# Tuning a helical minibinder against the GAF domain of PA2567

The starting design was a 78-residue minibinder with three helices, modelled against a largely helical face of the GAF domain of PA2567, a cyclic di-GMP phosphodiesterase from Pseudomonas aeruginosa.

Target sequence: DEVFEEILAAATSYFQTPIALISILDHQRQWFRASIGLDIRQTPRRDSFCAYAILGKGVFEVADATLDPRFRDNPYVQGEPRIRFYAGAPLATAEGLNLGSLCVIDREPRGPLAERDVAMLEHFARLVMA

Starting binder sequence: MSKRERRRFLYRRVIGLLLLLIKKEKNEEEENEEEDEMIEEYAEEVRENAEEIKSIYSKEFFEFLMDLIEEFERRRRR

Predicted complex (target, then binder):
Amino acid sequence: DEVFEEILAAATSYFQTPIALISILDHQRQWFRASIGLDIRQTPRRDSFCAYAILGKGVFEVADATLDPRFRDNPYVQGEPRIRFYAGAPLATAEGLNLGSLCVIDREPRGPLAERDVAMLEHFARLVMA
Amino acid sequence: MSKRERRRFLYRRVIGLLLLLIKKEKNEEEENEEEDEMIEEYAEEVRENAEEIKSIYSKEFFEFLMDLIEEFERRRRR
């Protein structure tokens, strides 16, 4: 727990985002194992960005959620926290199973992360799983 | 030290070092000798355990961490 909070603090500092989450998915829900900047502890899976982040191996990015058909009507985009930018690295087990994501979220749109910043998010995700 | 205890020890050093290095990068005006000494200590431990850290985390992560350490060391020499 304390270690996860430390990783999220490093992530918010590095990316200069107001929100960072360690989220875990099950068949119906998204659970926040740790969070900075967001008071809710869970959402339906259907409302998560994380469900998309776990579909691949790399960082999943949404530059502006209001412009993305998958998310523009999402309750967390249209209402609080008014998500605009999302970047999530999958939390993969040694066997390659993606359990969830480590993500950073901003209320302002952002352009694509540079390669170094993508790598940094992936490094944070690997530290979570260690 | 058991294998589990050793992995936890290295994990805490890697996390602690990364947090301190990020803090220095974002708040570079502030000097804090205690933090600088911790960075130097943790950096030595990372170097001494390079192969194990590469095995646990990856070569790419180790090189990234070393880049941050070396940048800190360059700034400190100035």
């Amino acid at each position: 727990d304390e270690v996860f909070e430390e990783i999220l603090a490093a992530a918010t500092s590095y990316f200069q985002t107001p929100i960072a989450l360690i989220s875990i998915l099950d068949h119906q829900r998204q659970w926040f194992r740790a969070s900075i900047g967001l008071d809710i502890r869970q959402t339906p899976r259907r409302d998560s960005f994380c469900a998309y982040a776990i579909l691949g191996k790399g960082v999943f990015e949404v530059a502006d959620a209001t412009l993305d058909p998958r998310f523009r009507d999402n309750p967390y985009v249209q209402g609080e926290p008014r998500i605009r930018f999302y970047a999530g690295a999958p939390l993969a087990t040694a066997e390659g199973l993606n359990l969830g994501s480590l993500c950073v979220i901003d209320r302002e749109p952002r352009g694509p992360l540079a390669e170094r910043d993508v790598a940094m998010l992936e490094h944070f995700a690997r530290l979570v799983m260690a | 030290m058991s294998k589990r205890e050793r992995r936890r020890f290295l994990y805490r050093r890697v996390i602690g070092l990364l947090l301190l290095l990020i803090k220095k990068e974002k708040n570079e005006e502030e000097e804090n000798e205690e933090e600088d000494e911790m960075i130097e200590e943790y950096a030595e431990e990372v170097r001494e355990n390079a192969e194990e850290i590469k095995s646990i985390y990856s070569k790419e992560f180790f090189e990234f961490l070393m880049d941050l350490i070396e940048e800190f060391e360059r700034r400190r020499r100035r």

Helix 1 of the binder laid a row of side chains along the target. Y11 rested on target V3 and A130 and hydrogen-bonded to the backbone of target L127. I15 met target I7 and L127, L19 covered target E6 and A10, I22 sat among target Y14, M120 and F124, and K26 leaned on target Y14.

From binder helix 2, Y57 reached target L127 and A130. On helix 3, F61 lay against target H123 and L127, and F64 against target M120 and H123.

All structures and binding effects here are computed estimates that experiments would have to confirm. Each mutant was built on, and compared with, the best design so far, called the template. Changes are always in the binder, and target residues are labelled as such.

## The patch from target M120 to A130

The first mutant, F64N, ranked worse than the starting design. It replaced the ring on target M120 and H123 with a small polar amide, and the binder could no longer be placed reliably. The loss of nonpolar cover was a likely cause.

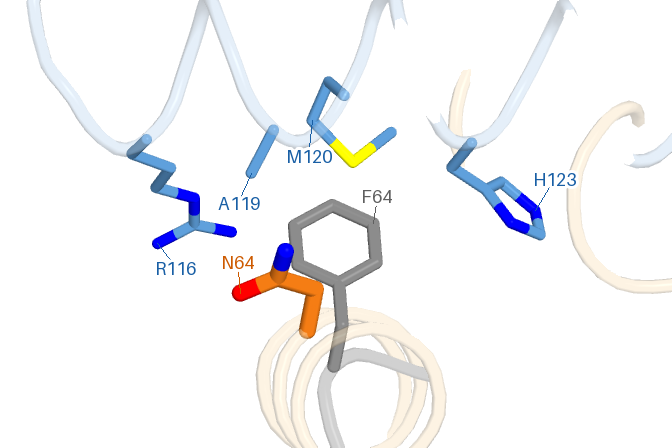
F64N beside target R116, A119, M120 and H123, with the old side chain in gray, the new one in orange and target residues in blue. The close-ups each come from a single predicted structure, whose polar contacts are dashed; a bond that most other predictions lack is treated as absent in the text.

Y57F was expected to help, and this mutant became the template. Phenylalanine touched target L127 and A130 just as tyrosine had. A ring without a hydroxyl is a reasonable match for these nonpolar partners, but the unchanged contacts did not explain the gain.

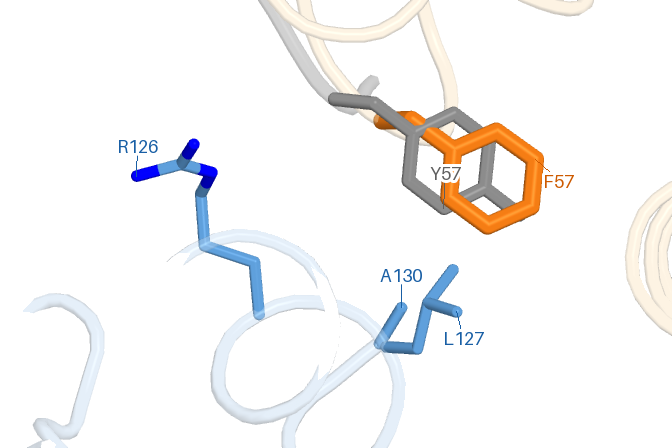
Y57F with target R126, L127 and A130.

F64L ranked about level with the template and was not kept. Leucine still met target M120 and H123, suggesting that an aliphatic side chain could stand in for the ring. Contacts shifted elsewhere, including a new hydrogen bond from binder E28 to target S13, to no net effect.

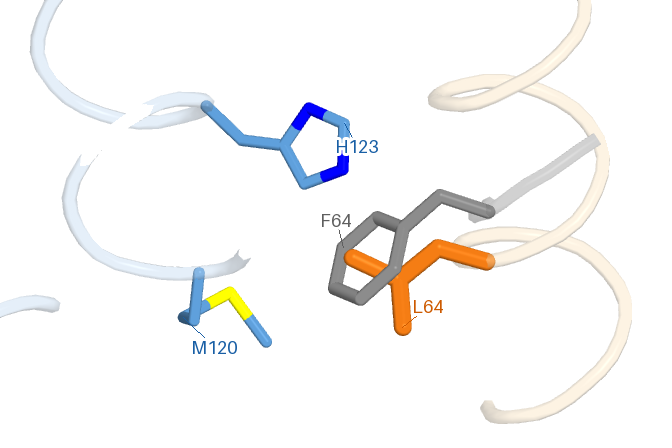
F64L with target M120 and H123.

The next mutant combined F57Y with F64M and ranked better, so both changes went forward. The restored tyrosine lay on target L127 and A130, while methionine took over the contacts with target M120 and H123, and binder L19 gained target A9. A flexible nonpolar chain may have fitted well in this setting, though the comparison did not separate the two changes.

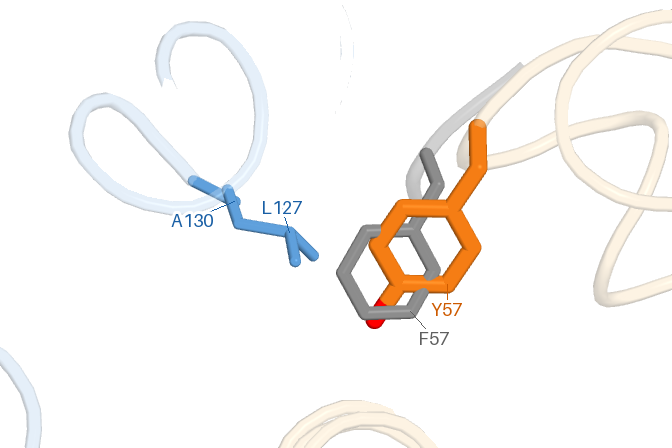
F57Y, one of the paired changes, with target L127 and A130.

## Along binder helix 1

Together, L18K and L19N ranked far worse. L18 had rested on target F124 and L19 on target A9 and A10, and without them no dependable binding arrangement emerged. Burying a charge and an amide against nonpolar surface was probably costly, but the blame could not be divided between them.

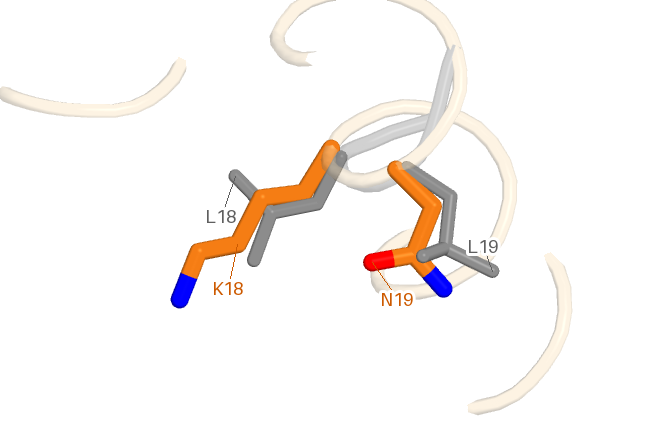
L18K and L19N, with the old binder laid onto the new pose and no target residue near enough to draw.

K26R was expected to hurt. Arginine kept lysine's contact with target Y14 and the hydrogen bond to its backbone, and it bonded to the backbone of target S13 as well. Binder R8 and R12 also formed salt bridges with target D1. However, Y11 lost its packing against target L127, and I15 came away from target I7 and L127. The added polar contacts apparently did not repay that loss.

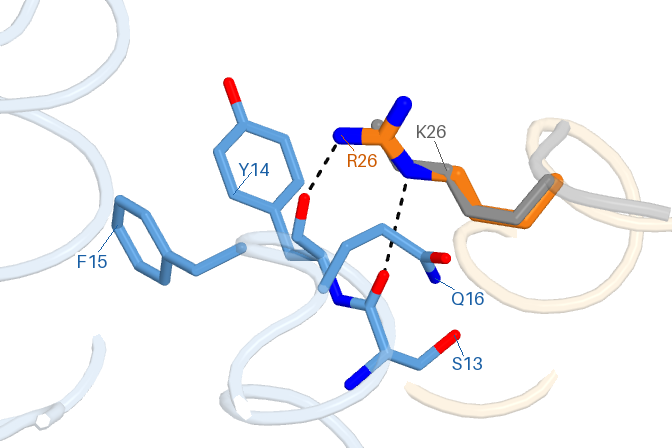
K26R with target S13, Y14, F15 and Q16.

I15V ranked slightly better and joined the template. Valine, one carbon smaller, retained target I7 and L127 and also touched target V3. A compact branched side chain may have settled a little more comfortably into this nonpolar cluster.

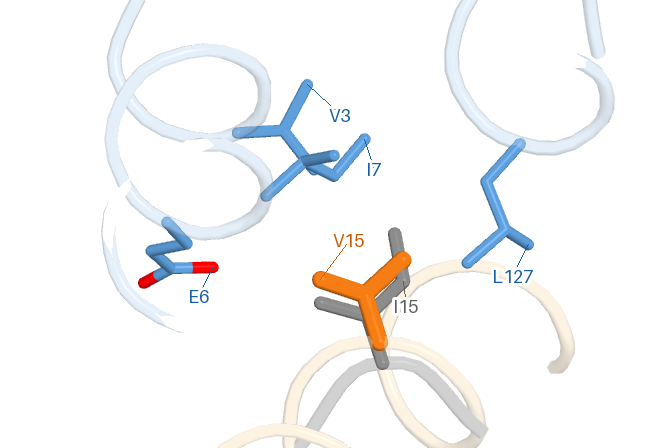
I15V among target V3, E6, I7 and L127.

## Binder helix 3 and the loop before it

Restoring phenylalanine with M64F made little difference to the ranking, so methionine stayed. The ring reached beyond target M120 and H123 to target R116 and A119, and binder E71 formed a salt bridge with that arginine, while helix 1 both gained and lost contacts. Any advantage of methionine over phenylalanine thus seemed to depend on the surrounding sequence.

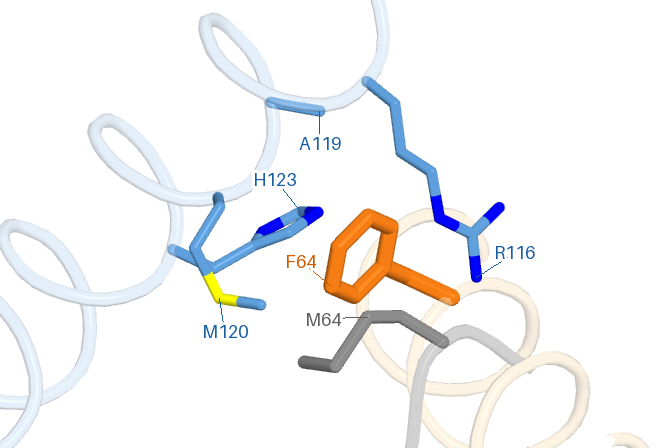
M64F with target R116, A119, M120 and H123.

The L68A mutant ranked worse. Leucine had only grazed target M120, alanine made no lasting contact, and binder V15 slipped off target V3. Such small differences hardly explained the result, although leucine may have supported the binder's own helical packing.

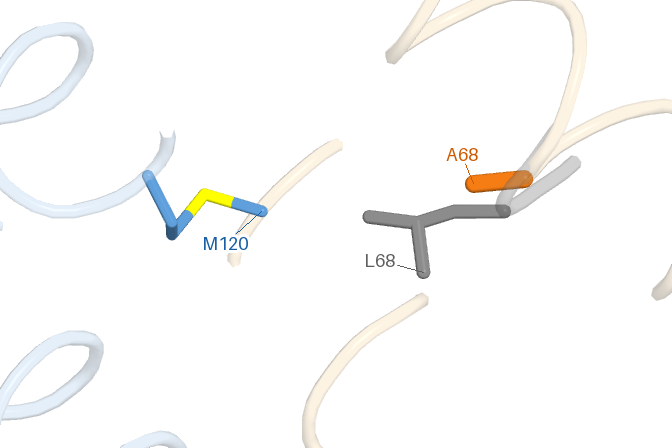
L68A near target M120.

Pairing S58G with M66I was expected neither to help nor to hurt, and neither was retained. Glycine gave up the loop serine's faint touch on target R126, while position 66 had no stable target partner before or after. Binder V15 again lost target V3, so that loss alone did not appear decisive.

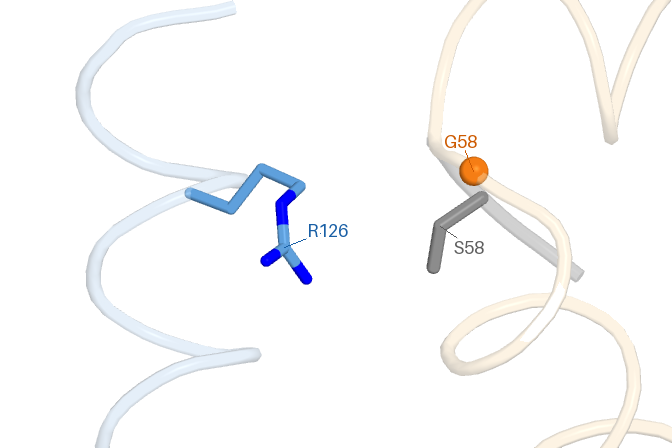
S58G, one of the paired changes, near target R126.

## Around target L127 and A10

Y11H ranked far better and was carried forward. Histidine preserved both the packing against target L127 and the hydrogen bond to its backbone, while giving up tyrosine's contacts with target V3 and A130. Nearby, binder V15 gained target E6. The shorter ring may have satisfied the same backbone partner while letting helix 1 sit more favorably, though the contacts alone did not account for so large a gain.

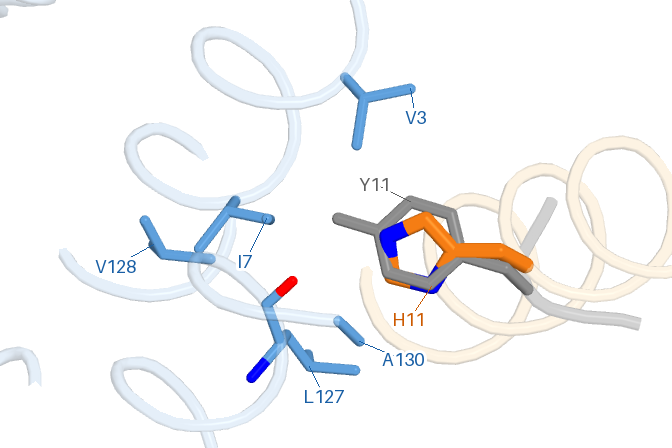
Y11H with target V3, I7, L127, V128 and A130.

F61Y was expected to hurt badly. Phenylalanine had lain against target H123 and L127, and with one added hydroxyl the binder's position became uncertain. That group may have lacked room or a hydrogen-bonding partner. Tyrosine had been acceptable at position 57, which shows how differently neighboring sites can treat the same chemistry.

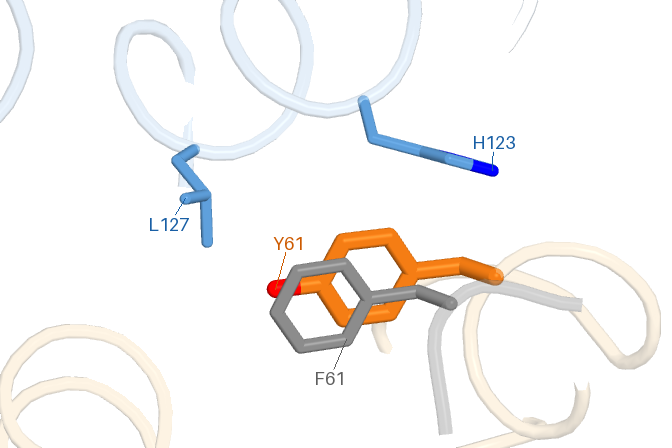
F61Y with target H123 and L127.

With L19W, the design ranked worse. Tryptophan covered target E6, A9 and A10 as leucine had, but H11 lost its hydrogen bond to target L127, and V15 lost target V3 and E6. The bulky ring plausibly displaced helix 1, a cost that a new salt bridge from binder E25 to target R116 did not offset.

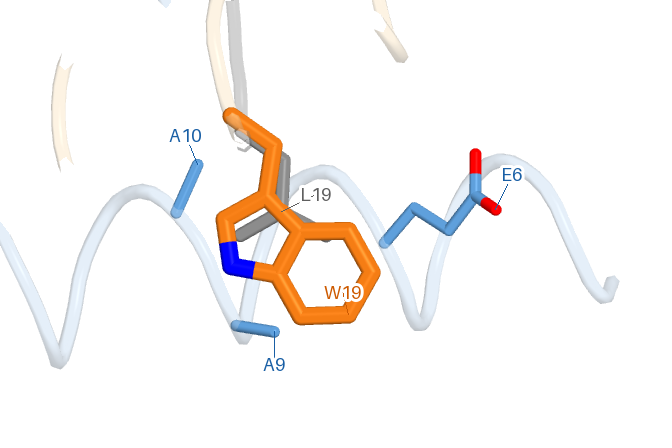
L19W against target E6, A9 and A10.

The mutant carrying F61V and M64N ranked far worse. The old side chains had together covered target M120, H123 and L127, and their replacements yielded no trustworthy model of the complex. Shrinking one and making the other polar probably undermined this patch. That agreed with F64N, but left the effect of valine alone unknown.

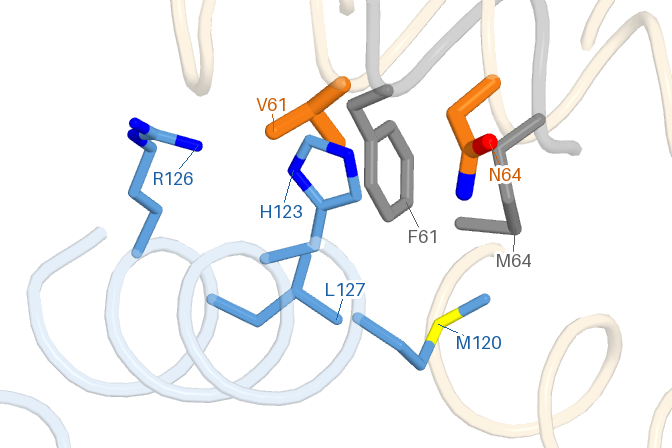
F61V and M64N with target M120, H123, R126 and L127.

## The rim and positions away from the target

F9W left the ranking essentially unchanged and was set aside. Neither ring at this helix 1 position engaged the target steadily, so the extra bulk had no obvious way to contribute, and only minor packing shifts appeared elsewhere.

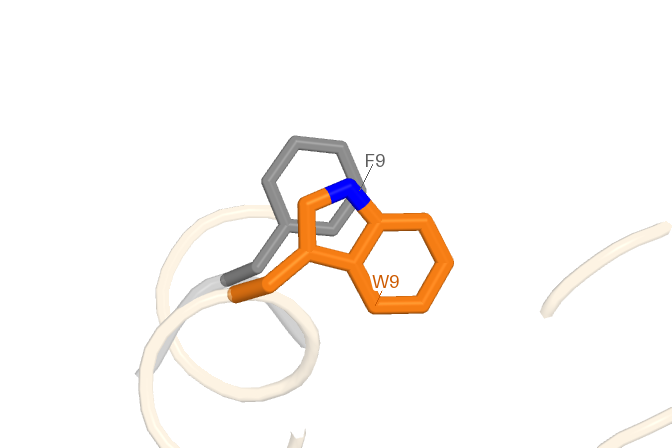
F9W, with no target residue close enough to be shown.

E60S also ranked alongside the template, which kept its glutamate. Both side chains merely brushed target H123 from helix 3, suggesting that the negative charge was dispensable. Binder S58 gained target R126, while V15 lost target V3 and L127.

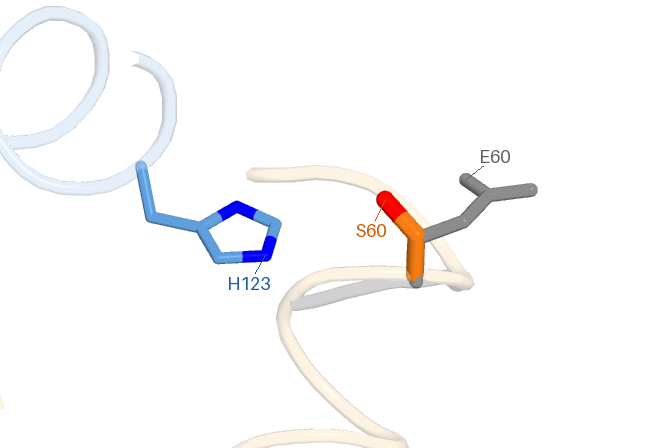
E60S near target H123.

Combining F9W with F72Y had no appreciable expected effect, and the template stood. Neither position held a lasting contact with the target, whether before or after the change. Binder S58 again picked up target R126 without evident benefit.

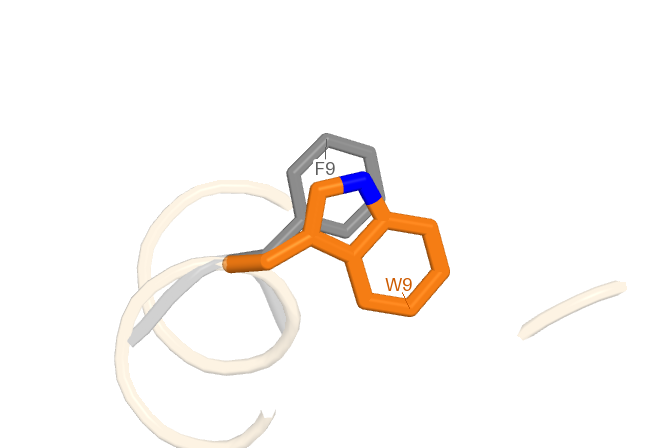
F9W from the mutant that also carried F72Y, with no target residue within drawing range.

E60Y ranked worse. Like glutamate, tyrosine only skimmed target H123, so its own contacts offered no explanation. Elsewhere, salt bridges formed from binder R12 to target D1 and from binder E25 to target R116, but L19 left target E6 and H11 lost its hydrogen bond to target L127. As with L19W, a larger side chain may have disturbed how the whole binder sat.

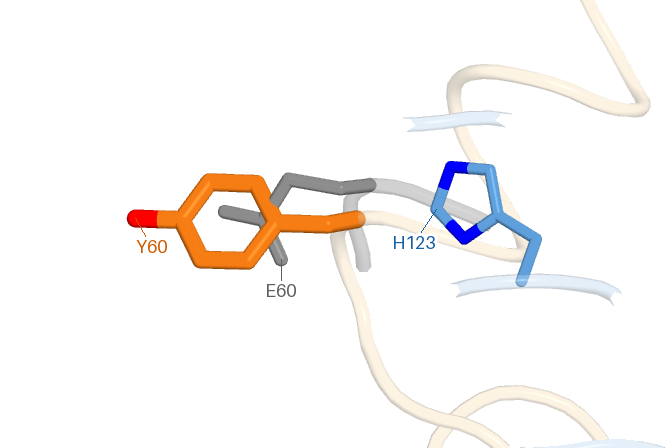
E60Y near target H123.

## The interface as a whole

The best design carried Y11H, I15V and F64M, with position 57 back at its original tyrosine. It ranked far better than the start, and its interface was predicted with confidence.

Final binder sequence: MSKRERRRFLHRRVVGLLLLLIKKEKNEEEENEEEDEMIEEYAEEVRENAEEIKSIYSKEFFEMLMDLIEEFERRRRR

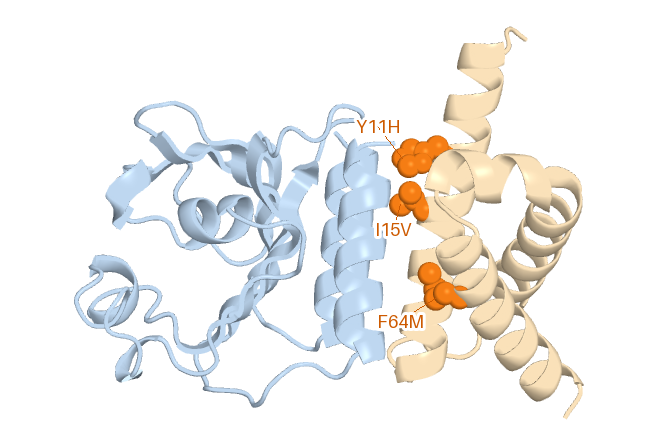
The final complex, with the target in pale blue, the binder in pale orange and side chains that differ from the start as orange spheres.

The predictions favored a mostly nonpolar binder face, edged with hydrogen bonds. On helix 1, that meant histidine at position 11, bonded to the backbone of target L127, and a compact valine at 15 among target V3, I7 and L127. Hydrophobic L18, L19 and I22 covered target A9, A10, Y14 and F124. At the end of this row, K26 bonded to the backbone of target Y14, and the loop residue E28 to target S13 and Q16.

Across target M120, H123, L127 and A130, the predictions favored phenylalanine at binder position 61 and a sizeable nonpolar side chain at 64, where methionine, leucine and phenylalanine all served. Position 57 accepted either tyrosine or phenylalanine, and leucine was preferred to alanine at 68.

The changes to avoid, by these estimates, were polar replacements at 64 or at 18 and 19 together, a hydroxyl on the ring at 61, arginine at 26, and large aromatics at 19 or 60. New salt bridges at the rim did not rescue mutants that loosened the binder's modelled hold around target L127.